# Mutations in an antibody Fv designed against a PemK/MazF family toxin

The target was a PemK/MazF family toxin of a type II toxin-antitoxin system from Actinomycetes.

Target sequence: MSVPVYAGGIYYVVDDKLRLIPDEERQLHDTRRPVLVVTGSTANGDIRWPFVLACPISGSTSRKTRYDVQLAAGQGGVTKKCWIRVPAVQPLMKDVLGDRLGTLEERLLSQVQARLAQYLGMIDDNTG

Starting Fv, with heavy (HC) and light (LC) chains each numbered sequentially: VH: QITLKESGPTLVKPTQTLTLTCTFSGFLLNKSYIAVSWIRQPPGKALEWLASINGADQKFYNPSLKSRLTVTKDTSKNQVVLTMTNMDPVDTATYYCARELLTSFDYWGQGTLVTVSS VL: DIQMTQSPSSLSTSVGDRVTITCRASQDIDPELAWYQQKPGKAPKLLIYDADRLRSGVASRFSGSGSGTDFTFTISSLQPEDVATYFCQQGYGSTSTFGQGTKLEIK

Folding the sequences together gives this model.
């Protein structure tokens, strides 16, 4: 049974379904990791479209990137300080999304969208 | 290319409402990660962020001043408007508007000094 | 509310000297930290964003470093035109706060 999918929603996904930042530690089998859905409402709501784009979330500082967005405990339903791994944005089937932990507040989602745009080369520093 | 300019009164009496307009050019205010922000600086003191409004019409306010502040935009005129109620002499400052990108203020207006005097 | 403590409040040094200014945040804001230069009568100018990224067109003698709550701004070799007040700024979450500023002068 699939859950409703929303931009800014944070969902559990079985960890072995995810590609992670190189050398990031993980536990195999039955370990779930939160992911942030970043696809828009059109794709998320289309019952005939099976994909979302999502960013994995990690508590590890050893592989933190400049594009990561920090979450404090309680933000989006996470229980401890962690980071949204924007460079690990990846397609997932909607049916691998588990229970929803929560939803990011709008300003945090906007920061993730800014980091995605930066990572994709859509934001130029053109100040000369 | 990118410019912002503040306009409005330079003298306001205590208890009056201040209305300032930021007119900008060279960019569009049409993305959630681009905003126009209002920052003030009392003479010889630190900068104080007041409010921001982004291209998705989301509005953010300094919590200590939120009850006194309103920010709006008119994208057809490339304008952002700040309203601040119940002005007091301690609100005397230079008021700036700035473009906010990636949580930093990369372009600033020249600023306008607003004096609040009884 | 995130407090930003900047030090020193003023600094007087010689052309060619290395300048170091620090900012401490009351909580982890990494990497949402920026550094600005402000000359008298002028608006601030953004020099460093994301703690350590030099804005395009800014001289390479300026740099930023740090993580977590502790951040450092450095001028590797002070030039006469660098006389200004310098501010740090945090942009984490839904608020923004500035440091108190460091007035830099040449002896």
């Amino acid at each position: 049974m699939s859950v409703p999918v929303y931009a800014g929603g944070i969902y559990y996904v079985v960890d072995d379904k995810l590609r992670l930042i190189p050398d990031e530690e993980r536990q195999l089998h039955d370990t779930r990791r939160p992911v942030l859905v970043v696809t828009g409402s059109t794709a998320n709501g289309d019952i005939r479209w099976p994909f979302v784009l999502a960013c994995p979330i990690s508590g590890s500082t050893s592989r933190k990137t400049r594009y990561d967005v920090q979450l404090a405990a309680g933000q989006g339903g996470v229980t401890k300080k962690c980071w949204i791994r924007v460079p690990a944005v990846q397609p997932l089937m909607k049916d691998v999304l588990g229970d929803r932990l929560g939803t990011l507040e709008e300003r945090l989602l906007s920061q993730v969208q800014a980091r995605l745009a930066q990572y994709l080369g859509m934001i130029d520093d053109n100040t000369g | 290319q990118i410019t912002l300019k503040e306009s409005g009164p330079t003298l306001v009496k205590p208890t009056q409402t201040l209305t300032l307009t930021c007119t900008f050019s060279g960019f569009l205010l049409n993305k959630s990660y681009i905003a126009v922000s209002w920052i003030r600086q009392p003479p010889g003191k630190a900068l104080e962020w007041l409010a921001s409004i982004n291209g998705a019409d989301q509005k953010f306010y300094n919590p200590s001043l939120k009850s006194r502040l309103t920010v709006t935009k008119d994208t057809s005129k490339n304008q952002v408007v700040l309203t601040m109620t119940n002005m007091d002499p301690v609100d005397t400052a230079t008021y700036y508007c700035a473009r906010e990108l990636l949580t930093s203020f990369d372009y600033w207006g020249q600023g306008t000094l607003v004096t609040v005097s009884s | 509310d995130i407090q930003m403590t900047q030090s020193p409040s003023s600094l007087s040094t010689s052309v060619g000297d290395r300048v170091t200014i620090t900012c401490r945040a009351s909580q982890d804001i990494d990497p949402e930290l920026a550094w600005y230069q402000q000359k008298p009568g002028k608006a601030p100018k953004l020099l460093i964003y994301d703690a350590d990224r030099l804005r395009s067109g800014v001289a390479s003698r300026f740099s930023g470093s740090g993580s977590g709550t502790d951040f450092t701004f450095t001028i590797s070799s002070l030039q006469p035109e660098d006389v200004a007040t310098y501010f740090c700024q945090q942009g984490y979450g839904s608020t923004s706060t500035f440091g108190q500023g460091t007035k830099l002068e040449i002896k």

All structures and effects described here were predicted by computation, and none was tested experimentally.

## LC S94T

Computationally, the mutant carrying LC S94T bound less well than the starting design. LC Ser94, in CDR-L3, had only grazed target Arg107. Threonine added a methyl branch, but the mutant could not be placed reliably on the target, so the contacts left the loss unexplained. The starting design remained the incumbent.

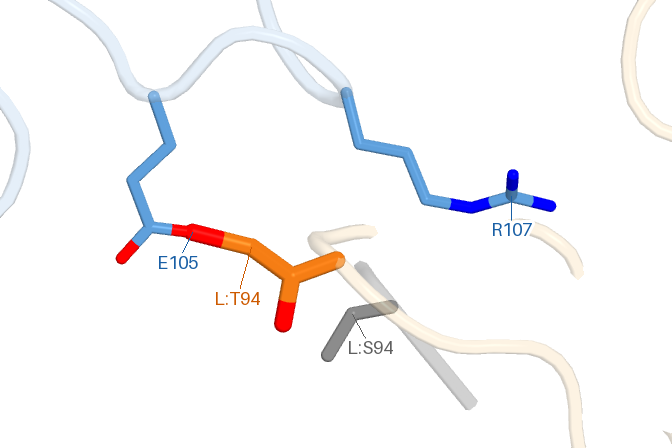
LC S94T beside target Glu105 and Arg107, with the old side chain in gray, the new one in orange and target residues in blue. The close-ups each come from a single predicted structure, whose polar contacts are dashed; some don't hold up in repeat predictions, and the text doesn't count them.

## HC S32N and HC L102P

Once HC S32N and HC L102P were in the sequence, predicted affinity was far lower. HC Ser32 had hydrogen-bonded to target Gln113, while HC Leu102 in CDR-H3 had rested against target Ala114, Gln118 and Ile123. The mutant's binding geometry was uncertain. Proline may have reduced nonpolar contact and distorted the loop, but this pair could not separate the two effects. Both mutations were dropped.

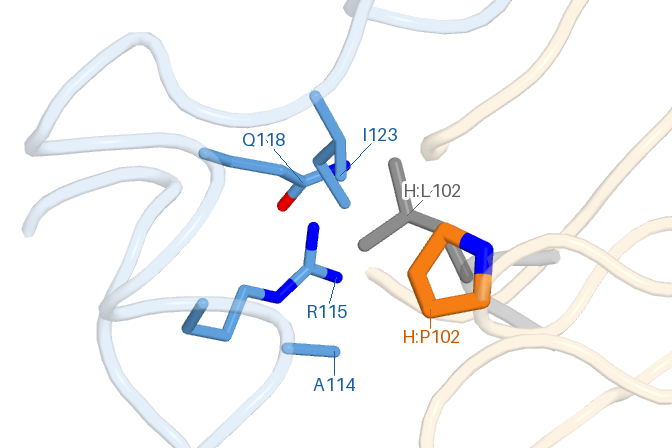
HC L102P with target Ala114, Arg115, Gln118 and Ile123.

## LC D50R

What LC D50R produced in the model was much weaker binding. LC Asp50 in CDR-L2 had formed a salt bridge with target Arg115. No dependable structure emerged for the mutant, but reversing the charge probably replaced that attraction with repulsion. The aspartate was retained.

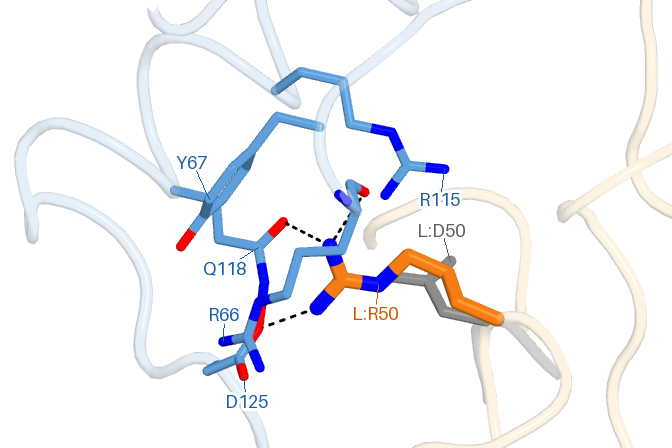
LC D50R with target Arg66, Tyr67, Arg115, Gln118 and Asp125.

## HC Q58N

HC Q58N yielded a binder predicted to grip the target more firmly than the incumbent. HC Gln58 in CDR-H2 had lain against target Glu106 and hydrogen-bonded to target Ser110. Asparagine kept the packing and hydrogen-bonded to target Glu106 instead, suggesting that the shorter amide better suited the distance to this acidic residue. The mutant became the incumbent.

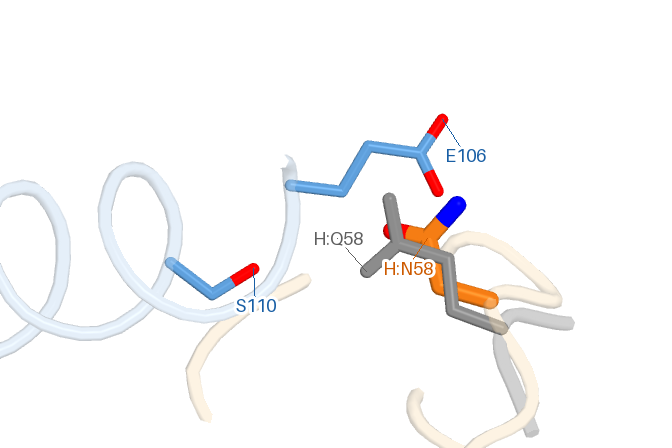
HC Q58N with target Glu106 and Ser110.

## LC P31Y

What LC P31Y did was boost predicted binding. LC Pro31 in CDR-L1 had scarcely reached target Arg66 and Arg115, whereas tyrosine packed against target Arg66. Aromatic rings pair well with arginine's flat, cationic end, which may explain the gain. Nearby, LC Asp30 gained packing with target Gln70, while LC Asp28 and LC Arg53 lost theirs with target Lys81 and Arg66, respectively. The mutation was carried forward.

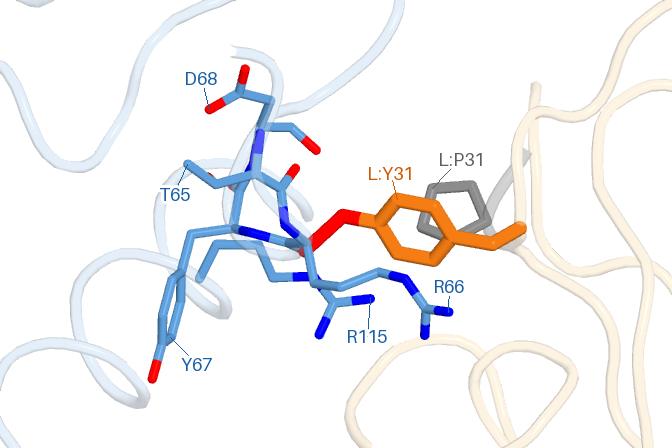
LC P31Y with target Thr65 through Asp68 and Arg115.

## LC Y31T and LC G93F

For the mutant combining LC Y31T and LC G93F, computed binding strength shrank sharply. LC Thr31 lost the tyrosine's contact with target Arg66. LC Phe93, replacing a glycine at the margin of contact, packed against target Gln75 and Leu108 and made a backbone hydrogen bond to target Arg107. However, backbone hydrogen bonds from LC Asp28 to target Gln70 and from LC Gly91 to target Gln111 disappeared. Losing one ring, accommodating the other, or both could have been responsible. The incumbent stood.

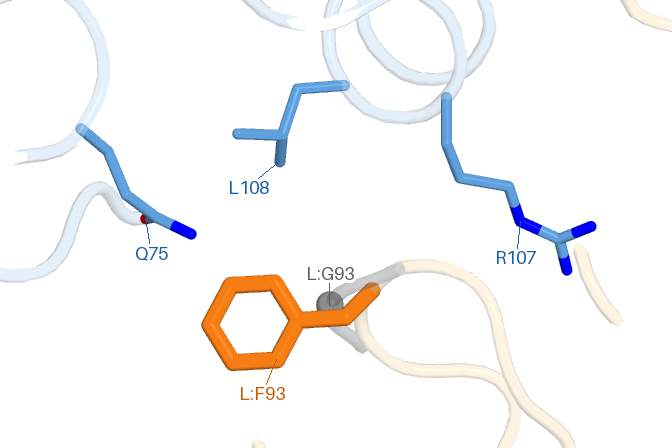
LC G93F with target Gln75, Arg107 and Leu108.

## HC Y33F

In the calculations, the binder carrying HC Y33F bound comparably to the incumbent. Both rings at this CDR-H1 position covered target Gln113, Ala114, Ala117 and Ile123, so the hydroxyl appeared to matter little on this largely nonpolar patch. The tyrosine stayed.

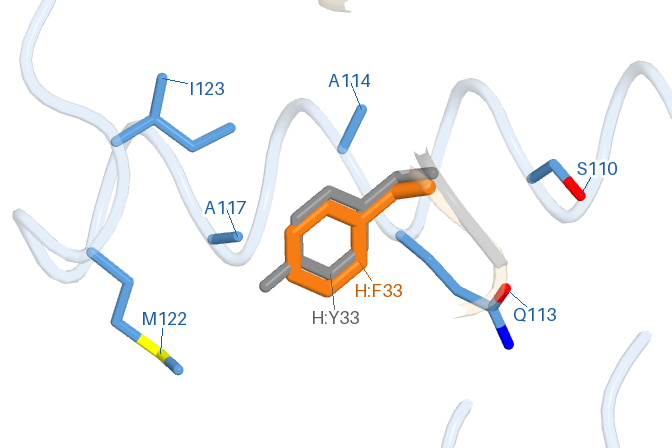
HC Y33F with target residues including Gln113, Ala114, Ala117 and Ile123.

## LC S56A

With LC S56A in the sequence, expected affinity was essentially unchanged. LC Ser56 in CDR-L2 had brushed target Asn126, and alanine made similarly faint contact with target Asn126, Thr127 and Gly128. Neither small side chain seemed to contribute much at this end of the target, and the mutation was not adopted.

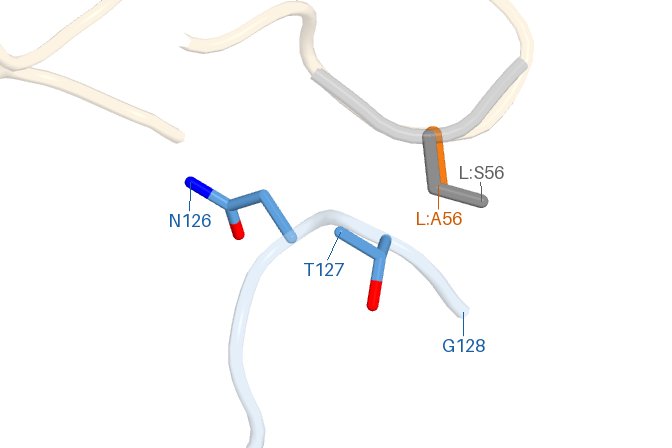
LC S56A with target Asn126, Thr127 and Gly128.

## LC G93L

LC G93L produced far weaker modelled binding. LC Gly93 in CDR-L3 had only skimmed target Arg107 and Gln111, and the leucine mutant had no trustworthy placement. Together with the earlier phenylalanine mutant, this suggested that the loop needed glycine's small size or backbone freedom. Glycine was kept.

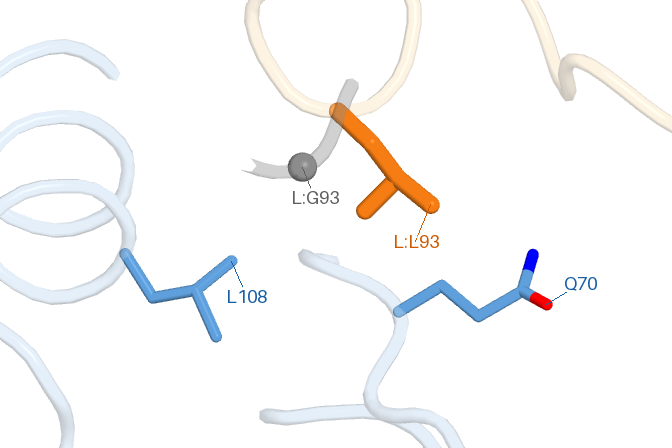
LC G93L with target Gln70 and Leu108.

## HC S32N

HC S32N alone gave a binder predicted to hold the target less firmly than the incumbent. HC Ser32 in CDR-H1 had hydrogen-bonded to target Gln113 and, through its backbone, to target Ser110. Asparagine kept the first bond and added packing there, but target Ser110 lost its bonds to both this residue and HC Asn54. The larger side chain may have displaced this small polar network. The mutation was discarded.

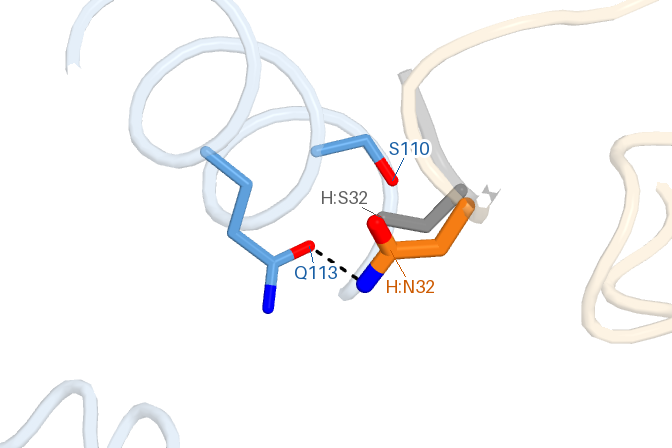
HC S32N with target Ser110 and Gln113.

## HC F60G

The effect of HC F60G was to reduce predicted binding. HC Phe60 in CDR-H2 had lain across target Glu106 and Arg107, whereas glycine made no lasting contact. New packing between LC Tyr49 and target Asp125 apparently did not compensate for uncovering those long side chains. The incumbent was unchanged.

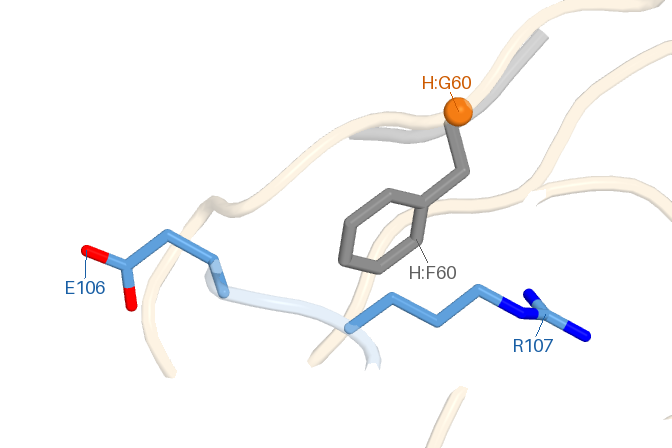
HC F60G with target Glu106 and Arg107.

## HC L28S and LC E32N

For the mutant with HC L28S and LC E32N, computed binding strength grew. HC position 28 made no consistent target contact as either leucine or serine. LC Glu32 in CDR-L1 had formed a salt bridge with target Arg115, which asparagine hardly touched, so the contacts did not explain the gain. Removing a charge near LC Asp30 and LC Asp50 might have eased repulsion, but neither mutation was tested alone. Both entered the incumbent.

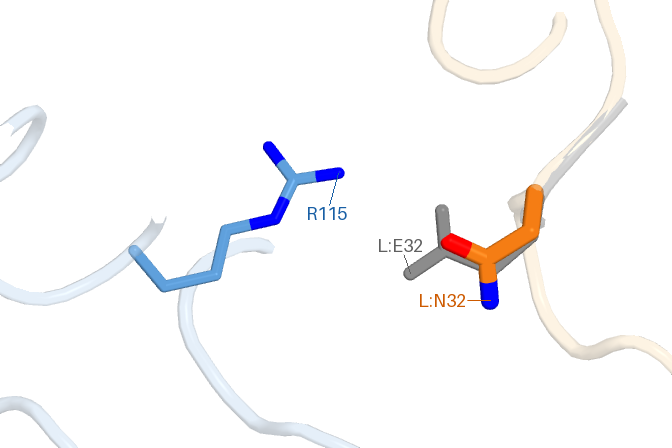
LC E32N with target Arg115.

## HC L101D

Computationally, the HC L101D mutant bound far less well than the incumbent. HC Leu101 in CDR-H3 had packed against target Ile123, while aspartate merely grazed target Thr127. HC Tyr33 and HC Leu102 also lost packing with target Gln113 and Gln118, respectively. A carboxylate was probably costly to bury beside isoleucine and unsettled its neighbours. The leucine was retained.

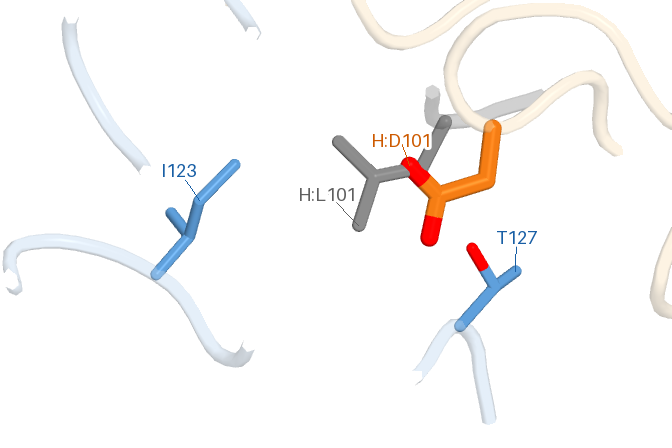
HC L101D with target Ile123 and Thr127.

## HC L102Y and LC D30N

Once HC L102Y and LC D30N were present, modelled affinity was much lower. HC Tyr102 kept the leucine's contacts with target Gln118 and Ile123 but lost those with target Ala114 and Arg115. LC Asn30 replaced a salt bridge to target Lys64 with a hydrogen bond and packing, and exchanged contacts with target Gln70 and Trp83 for bonds to the backbone of target Thr65 and Asp68. Poorer nonpolar fit, the lost charge or both may have outweighed polar contacts gained elsewhere. Neither mutation was kept.

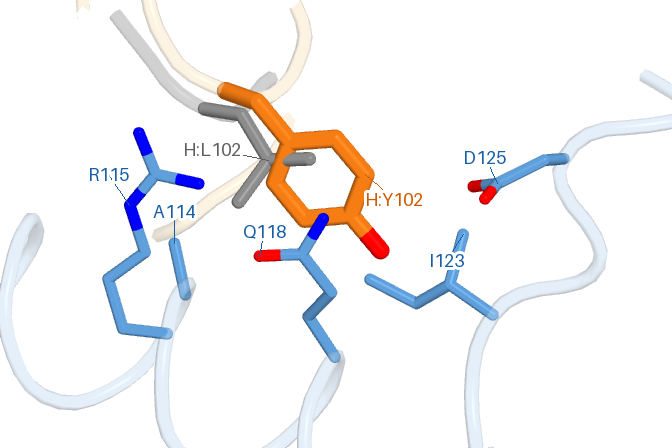
HC L102Y with target Ala114, Arg115, Gln118, Ile123 and Asp125.

## LC Y31H and LC N32E

What LC Y31H and LC N32E produced together was weaker predicted binding. LC His31 still packed against target Arg66 and added a hydrogen bond to its backbone, and LC Glu32 restored the salt bridge with target Arg115. Backbone hydrogen bonds from HC Ser32 to target Ser110 and from LC Tyr92 to target Gln111 were lost, however. The result fitted a preference for a neutral residue at LC position 32, although the histidine could equally have caused it. The incumbent stood.

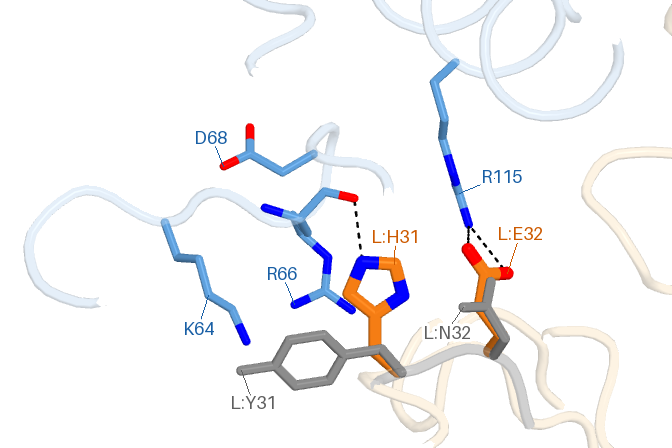
LC Y31H and LC N32E with target Lys64, Arg66, Asp68 and Arg115.

## The design carrying HC L28S, HC Q58N, LC P31Y and LC E32N

The best design combined these four mutations and was predicted to bind far better than the starting Fv, with a confidently modelled interface.

Final sequence: VH: QITLKESGPTLVKPTQTLTLTCTFSGFSLNKSYIAVSWIRQPPGKALEWLASINGADNKFYNPSLKSRLTVTKDTSKNQVVLTMTNMDPVDTATYYCARELLTSFDYWGQGTLVTVSS VL: DIQMTQSPSSLSTSVGDRVTITCRASQDIDYNLAWYQQKPGKAPKLLIYDADRLRSGVASRFSGSGSGTDFTFTISSLQPEDVATYFCQQGYGSTSTFGQGTKLEIK

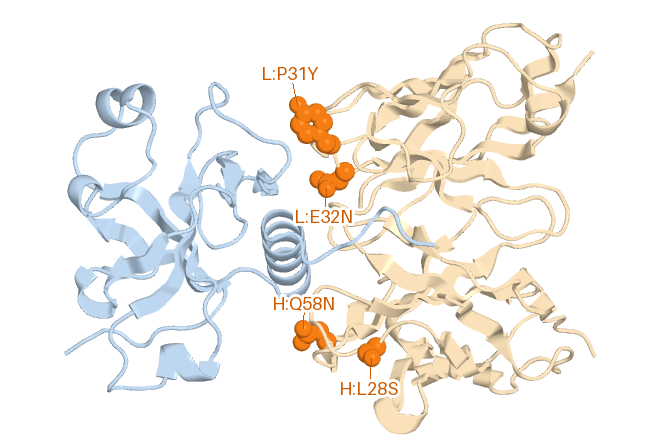
The final complex, with the target in pale blue, the binder in pale orange and side chains that differ from the start as orange spheres.

The predictions favored nonpolar cover over target Ala114, Ala117 and Ile123, supplied by HC Leu101, HC Leu102 and either tyrosine or phenylalanine at HC position 33. Toward the start of that target helix, they favored the ring of HC Phe60 over target Glu106 and Arg107, the short amide of HC Asn58 beside target Glu106, and the small HC Ser32 near target Ser110 and Gln113.

Around the target's basic residues, the favored design placed LC Tyr31 against target Arg66 and paired LC Asp30 with target Lys64, LC Asp50 with target Arg115, and the unvaried HC Glu100 with target Arg107. More salt bridges were not automatically better: both comparisons favored the design with neutral LC Asn32, though each involved a second mutation.

The predictions argued against a positive charge at LC position 50, an acid at HC position 101, bulk at LC position 93, threonine at LC position 94, asparagine at HC position 32 and removal of the HC Phe60 ring. Replacing HC Leu102, LC Asp30 or LC Tyr31 was also disfavored, although that evidence came only from double mutants.